The target is DNA translocase FtsK.

Target sequence: MAGELCIAWVKGWKEWHEQQAAAGDEDPLYAQVEAFVIEQQKVTISSVQRQFKIGYNRAARLVELLETKGVVSAMDSEGGRTVLRPRGTEGEKS

Starting antibody Fv, heavy chain (HC) and light chain (LC), each numbered sequentially: VH: QVQLVQSGAEVKKPGASVKVSCKAFGYTFTRSYSHWVRQAPGQGLEWVGWIYNRNGKTNYAQKFQGRVTMTRDTSISTAYMELSRLRSDDTAVYYCAREYYYDDNMDIWGQGTMVTVSS VL: DIQMTQSPSSVSASVGDRVTIACRASESIDEFLNWYQQRPGKAPQLLIYAADTLASGVPSRFSGSGSGTDFTLTINSLQPEDFATYYCQQNVTPPFTFGGGTKLEIK

Backbone model:
Amino acid sequence: MAGELCIAWVKGWKEWHEQQAAAGDEDPLYAQVEAFVIEQQKVTISSVQRQFKIGYNRAARLVELLETKGVVSAMDSEGGRTVLRPRGTEGEKS
Amino acid sequence: QVQLVQSGAEVKKPGASVKVSCKAFGYTFTRSYSHWVRQAPGQGLEWVGWIYNRNGKTNYAQKFQGRVTMTRDTSISTAYMELSRLRSDDTAVYYCAREYYYDDNMDIWGQGTMVTVSS
Amino acid sequence: DIQMTQSPSSVSASVGDRVTIACRASESIDEFLNWYQQRPGKAPQLLIYAADTLASGVPSRFSGSGSGTDFTLTINSLQPEDFATYYCQQNVTPPFTFGGGTKLEIK
């Protein structure tokens, strides 16, 4: 009980602080974009633009943030990226 | 009070370079892209490129690759566009325009800087 | 690069008229289209974004529609201050190309 409560509190506190610390930079769509990309198992800037009805630059920043967080690979020589999380990964959804 | 103020008009000879400045007021400069758009006399708008003011990343239209350099100074909230090896068809008004972080559009424009290239 | 074609290149209309300006993209740009108004001697101003959403402070007589490749800007009940050149621009991929413009002249 105490261990589960402590872990949940720390996890929620970290997520809250990351959102607050990056308030000027962290996109409020990130969690939804992450979930979408994991479900699709493919990622392009245009697919994020279409799904979320956002412009190129905003979508590009969201895709780069997915890379920074380890959800997608860096671009390969063809400009493509691989999704690094399988569908149903609990750590990516919460 | 959100506005962009550009440097004054320039007259240059072919082969020279020009550097236009764009100072931002009334918003968080590092949460924006500075776009550069030019307009030759009597002509339409032509996108030159952008700089992301947070990290200095750039994207240039292919036509200007190798001749344009965009920079910024975050300490004075100022973006710059330098165009080198000028020729007479570079004569235009050069605008800077803001894309603010989540806005997906160029919502605030500078007053424009006339650059004239003549021998 | 995505080519943006506007028509007509110019249009004359009277105050109170309804005016429609067309913009066509060379490939699908979904709804990622902006409209700008440029009054003579002034910088452009954002008018509409995401094909149909009015920018802040834009009068309701302006409207945008379309998706894919075919887009329309409509001005209902034209006013004297609407005398300007109108540009569409795609925002789906760099370079963020503009249409050639449509000059609106008041009769």

All structures and effects on binding described here are computed predictions, not measurements.

## Mutant 1: HC Y33D, HC Y102W

Together, HC Y33D and Y102W are predicted to be very harmful, so the starting design remains the baseline. In that design, HC Tyr33 lies against target Asn57 and Arg61 and hydrogen-bonds to the arginine. HC Tyr102 bonds to the backbone of target Glu26 and rests on Asp27, Pro28 and Arg58. The mutant cannot be placed reliably, and the damage cannot be assigned to either replacement.

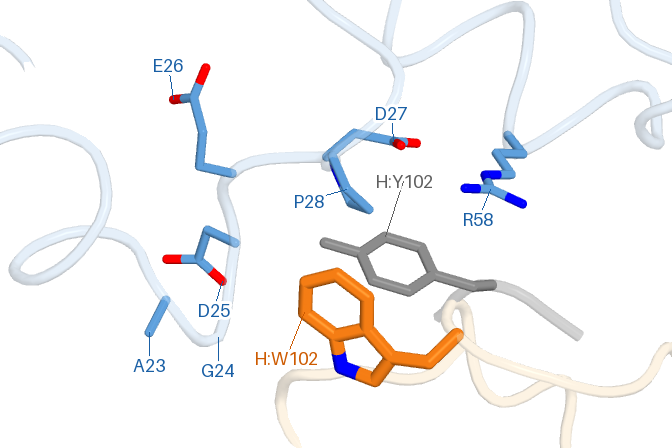
HC Y102W laid onto the baseline pose near target Glu26, Asp27, Pro28 and Arg58, with the old side chain gray, the new one orange and target residues blue. Here and below, any dashes link polar atoms that lie close in one sampled model; the discussion ignores those that don't recur across predictions.

## Mutant 2: HC Y33F, HC Y52S

With HC Y33F and Y52S, predicted binding is greatly reduced. Both baseline tyrosines lean on target Arg61. Phenylalanine lacks the hydrogen-bonding hydroxyl, and serine lacks the ring. Lost support for the arginine is a plausible cause, but the mutant has no dependable pose to confirm it.

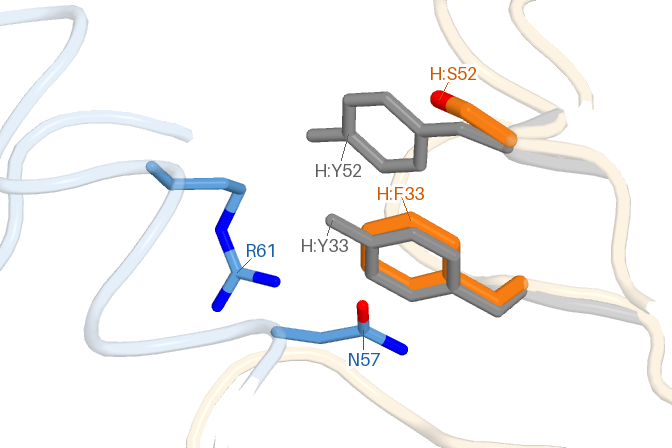
HC Y33F and Y52S laid onto the baseline pose beside target Asn57 and Arg61.

## Mutant 3: HC D104S, LC V92Y

HC D104S with LC V92Y leaves predicted binding unchanged, and the baseline stands. HC Ser104 keeps the aspartate's hydrogen bond to the backbone of target Gly55, with less packing. LC Tyr92 retains the valine's backbone bond to target Gln49 and adds packing against Ser46 and Gln49. These changes may be minor or may cancel.

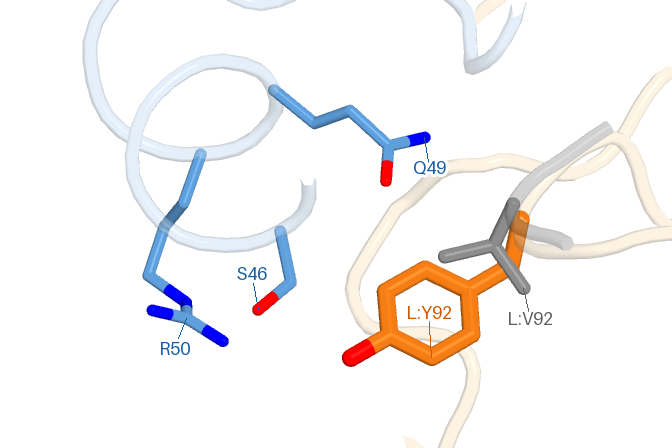
LC V92Y with target Ser46, Gln49 and Arg50.

## Mutant 4: HC Y33W, LC F32Y

The mutant carrying HC Y33W and LC F32Y ranks worse. HC Trp33 still covers target Asn57 and Arg61 but loses the hydrogen bond to Arg61, while LC Tyr32 gains one to the backbone of target Gln49.

The binder also shifts. HC Tyr52 now bonds to target Arg61, but the HC Tyr101 backbone no longer does, and HC Tyr102 leaves target Asp27 and Pro28. The new contacts apparently fail to repay these losses.

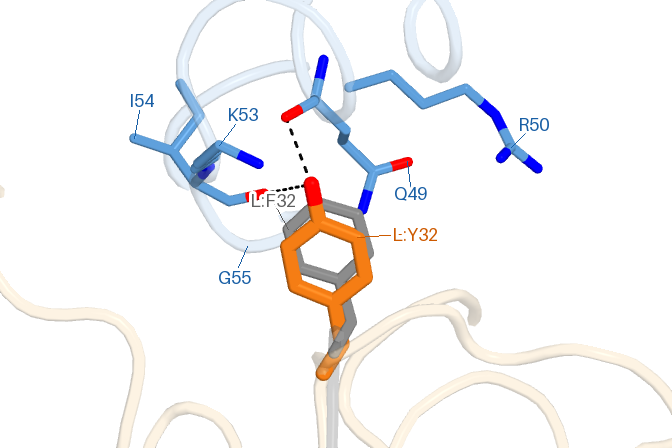
LC F32Y with target Gln49, Lys53 and Ile54.

## Mutant 5: HC E99R, LC F96T

Computed binding goes down sharply with HC E99R and LC F96T. In the baseline, HC Glu99 hydrogen-bonds to target Asn57, and LC Phe96 sits against target Tyr56. No trustworthy pose emerges for the mutant. A positive charge near target Arg58 and Arg61 could be responsible, as could the loss of aromatic packing.

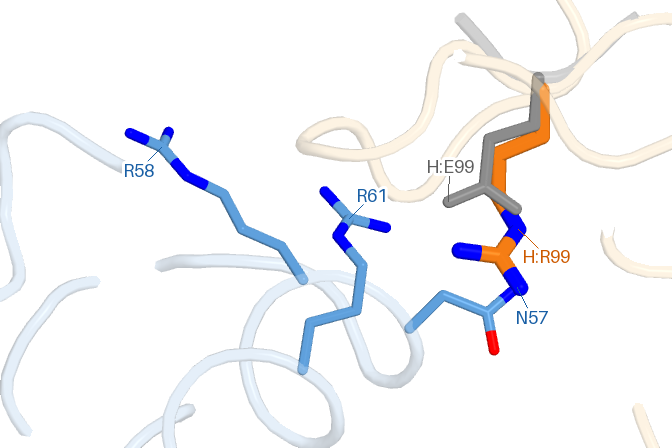
HC E99R laid onto the baseline pose near target Asn57, Arg58 and Arg61.

## Mutant 6: HC D104S, LC N91D

Pairing HC D104S with LC N91D improves predicted binding, and both replacements enter the baseline. HC Ser104 only grazes target Gly55, where aspartate made a hydrogen bond. LC residue 91, in CDR-L3, has marginal contact with target Gln49 and Tyr56 before and after. The contacts do not explain the gain.

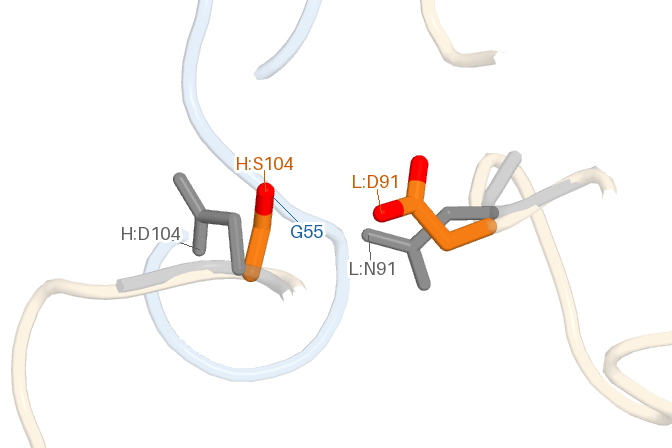
HC D104S and LC N91D near target Gly55, with the old binder laid onto the new pose.

## Mutant 7: HC R31Y, HC Y102E

The combination of HC R31Y and Y102E is predicted to be harmful. In CDR-H1, residue 31 trades contact with target Ala21 for Glu18, Gln19 and Ala22, and other HC residues gain contacts on that helix. HC Glu102, however, gives up the tyrosine's packing against target His17, Asp27, Pro28 and Arg58. Removing the ring and putting an acid near Asp27 may outweigh the additions.

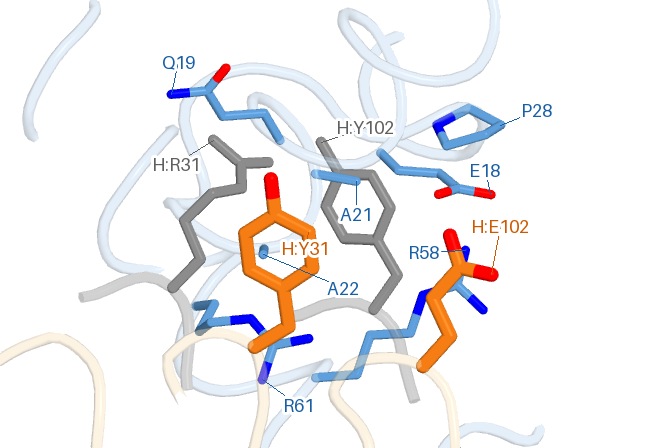
HC R31Y and Y102E with target Glu18, Gln19, Ala22, Pro28 and Arg58.

## Mutant 8: HC Y101A, HC Y102H

HC Y101A plus Y102H is predicted to be harmless, though the pair is not kept. HC residue 101 bonds to target Arg61 through its backbone, which alanine can also do. HC His102 preserves packing against target Asp27, Pro28 and Arg58 and adds hydrogen bonds to Asp27 and Arg58. A smaller polar ring seems adequate for this patch.

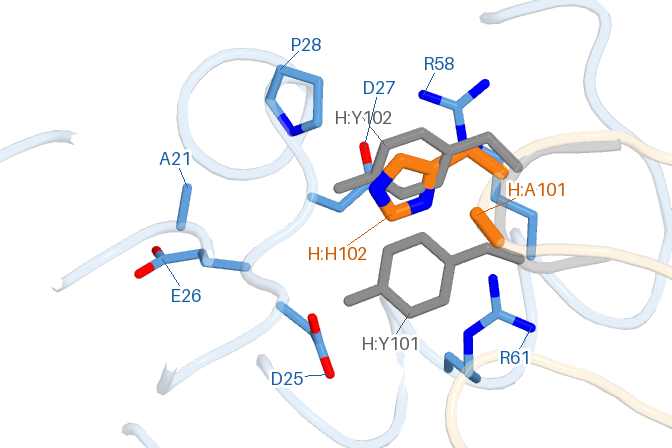
HC Y101A and Y102H with target Asp27, Pro28, Arg58 and Arg61.

## Mutant 9: HC Y101I, LC V92D

With HC Y101I and LC V92D, computed binding goes up, and this mutant becomes the baseline. Both positions keep their backbone hydrogen bonds. HC Ile101 adds packing against target Arg61, and LC Asp92 forms a salt bridge with target Arg50. That arginine already pairs with LC Asp30, so another carboxylate plausibly suits it.

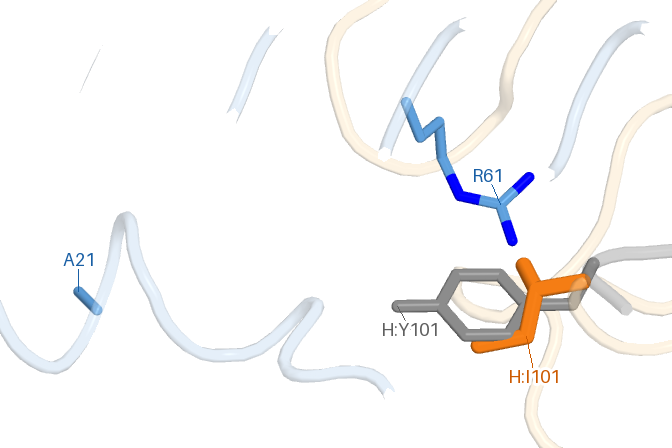
HC Y101I with target Ala21 and Arg61.

## Mutant 10: HC Y33T, LC F32L

Combining HC Y33T and LC F32L gives a mutant that ranks far worse. HC Thr33 scarcely reaches target Asn57 and Arg61, losing the tyrosine's packing and hydrogen bond. LC Leu32 holds target Qln49 and Ile54 but lets go of Arg50 and Lys53. New backbone bonds appear elsewhere, yet the smaller side chains probably leave too much surface uncovered.

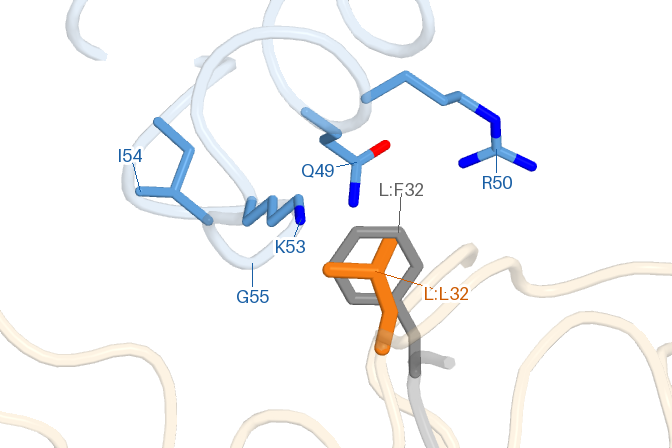
LC F32L with target Gln49, Arg50, Lys53 and Ile54.

## Mutant 11: HC I101Q, HC S104D

Predicted binding is unchanged by HC I101Q and S104D, and neither is adopted. HC Gln101 keeps the backbone bond to target Arg61 without isoleucine's packing, while HC Asp104 recovers its bond and packing at target Gly55. Either the effects offset each other or both CDR-H3 positions are tolerant.

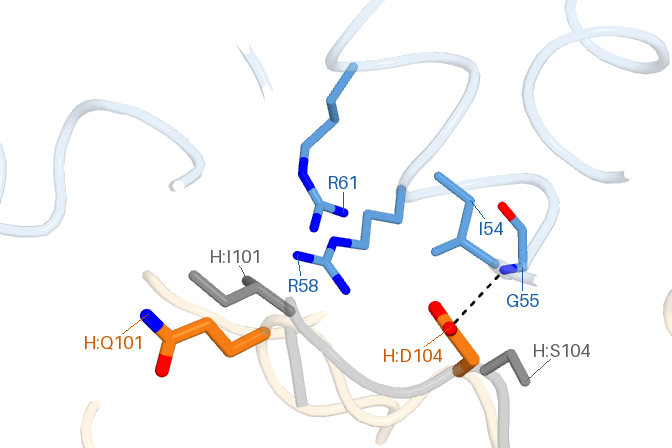
HC I101Q and S104D with target Gly55 and Arg61.

## Mutant 12: LC D30E, LC D92E

LC D30E and D92E together reduce predicted binding. Each replacement keeps the charge and lengthens the side chain by one methylene. LC Glu30 still pairs with target Arg50, but LC Glu92 loses its salt bridge, and the pose moves. This suggests that the carboxylate's placement matters as well as its charge.

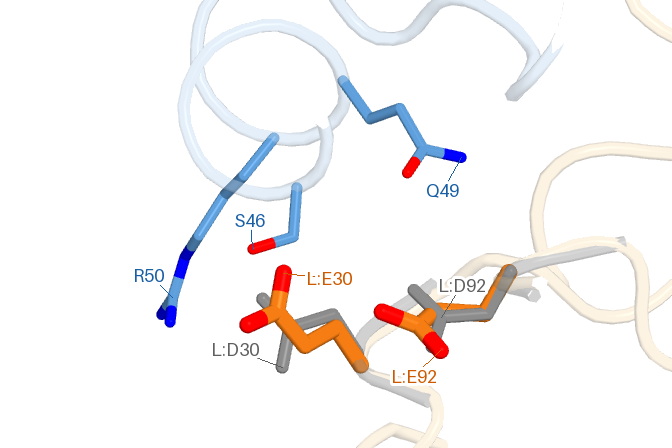
LC D30E and D92E near target Gln49 and Arg50, with the old binder laid onto the new pose.

## Mutant 13: HC Y52R, LC D91T

The mutant with HC Y52R and LC D91T ranks about level with the baseline, which is retained. Like the tyrosine, HC Arg52 lies against target Arg61. It gains a salt bridge to target Glu64, perhaps offset by repulsion from Arg61. LC Thr91 stays as peripheral as the aspartate, so a charge there does not appear essential.

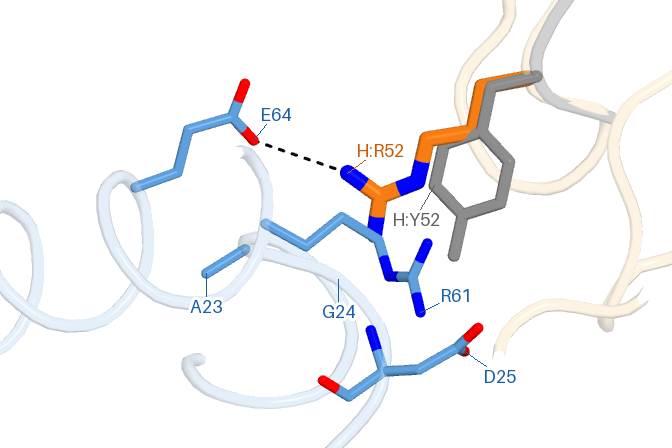
HC Y52R with target Arg61 and Glu64.

## Mutant 14: HC E99Q, HC M106L

HC E99Q with M106L is predicted to be helpful, and both are carried forward. HC Gln99 packs and hydrogen-bonds with target Asn57 as glutamate did, so this neutral partner seems to need no charge. HC residue 106 makes no lasting target contact in either form, and LC Glu31 loses its salt bridge to target Lys53. The reason for the improvement is not evident from these contacts.

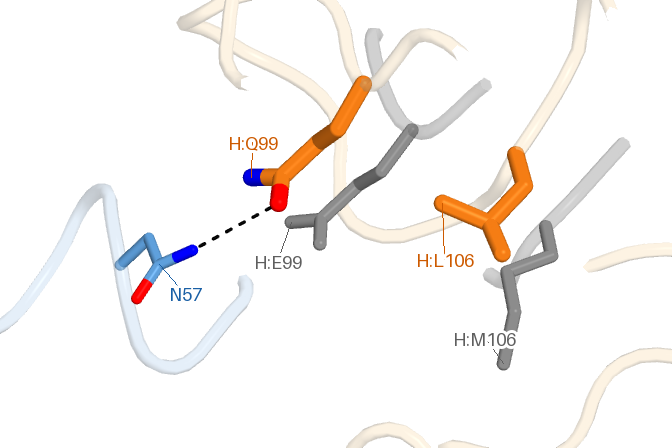
HC E99Q and M106L with target Asn57.

## Mutant 15: HC I101Q, LC D92V

After HC I101Q and LC D92V, computed binding goes down steeply. The backbone bonds survive, but HC residue 101 stops packing against target Arg61, and LC Val92 cannot form the salt bridge to target Arg50. Since I101Q is tolerated in mutant 11, the missing salt bridge is the likelier cause, although S104D could mask a cost in that mutant.

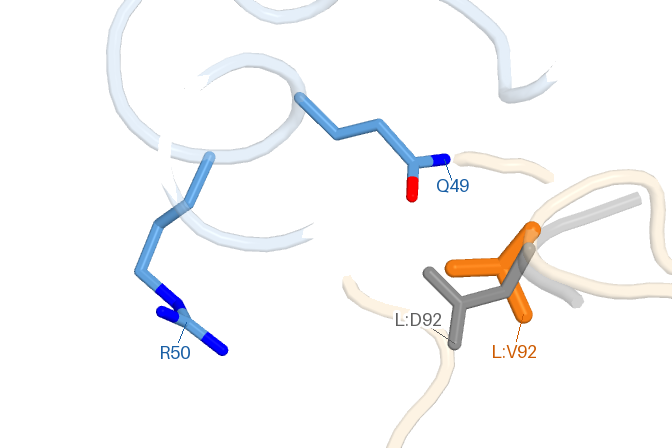
LC D92V with target Gln49 and Arg50.

## Mutant 16: LC S28G, LC I29R

LC S28G and I29R leave predicted binding about the same, so the baseline holds. Both original CDR-L1 residues merely brush target Arg50. LC Arg29 does likewise, and LC Gly28 has no consistent contact. Elsewhere, HC Arg54 gains a salt bridge to target Asp25 and LC Asp92 a hydrogen bond to target Gln49, while LC Phe32 slips off target Lys53.

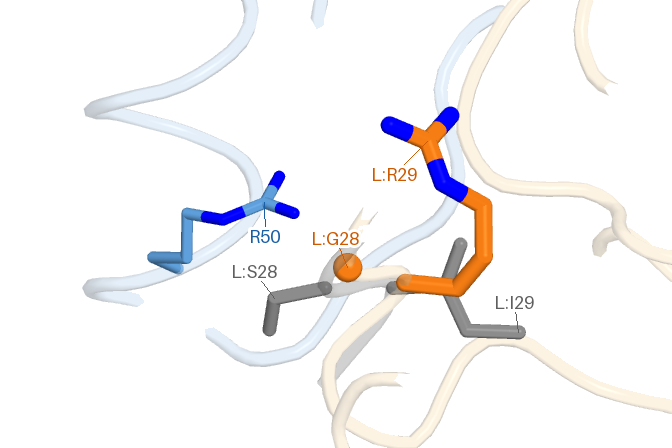
LC S28G and I29R with target Arg50.

## What the predictions favor

The best design is mutant 14, which ranks far better than the start and has a confidently predicted interface. It carries HC E99Q, Y101I, D104S and M106L, with LC N91D and V92D.

Final sequence: VH: QVQLVQSGAEVKKPGASVKVSCKAFGYTFTRSYSHWVRQAPGQGLEWVGWIYNRNGKTNYAQKFQGRVTMTRDTSISTAYMELSRLRSDDTAVYYCARQYIYDSNLDIWGQGTMVTVSS VL: DIQMTQSPSSVSASVGDRVTIACRASESIDEFLNWYQQRPGKAPQLLIYAADTLASGVPSRFSGSGSGTDFTLTINSLQPEDFATYYCQQDDTPPFTFGGGTKLEIK

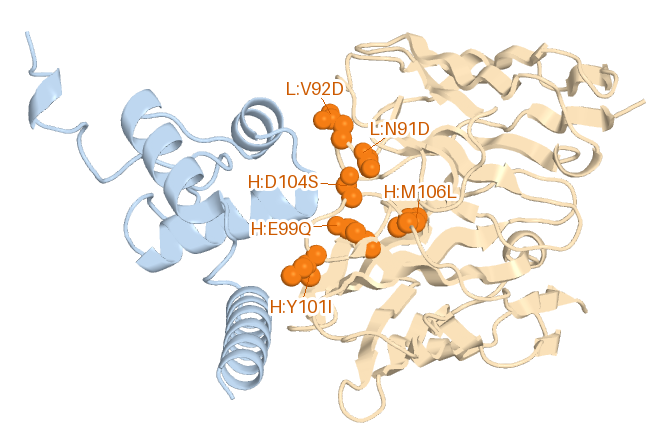
The final complex, with the target pale blue, the binder pale orange and side chains that differ from the start as orange spheres.

Around target Asn57 and Arg61, the predictions favor packing combined with hydrogen bonds: tyrosine at HC 33, a polar partner such as glutamine at HC 99, and the backbone of HC 101, whose side chain can vary. HC Trp50 and Tyr52 add packing, and HC Lys57 pairs with target Glu64. A tyrosine or histidine ring at HC 102 suits target Asp27, Pro28 and Arg58.

On the light chain, they favor aspartates at 30 and 92 for target Arg50, and phenylalanine at 32 over target Gln49, Lys53 and Ile54. LC Pro94 and Phe96 cover target Tyr56.

Because the replacements come in pairs, warnings about single positions are inferences. The predictions argue against replacing HC Tyr33, shrinking LC Phe32 or Phe96, placing arginine at HC 99 or glutamate at HC 102, and lengthening or removing the acid at LC 92.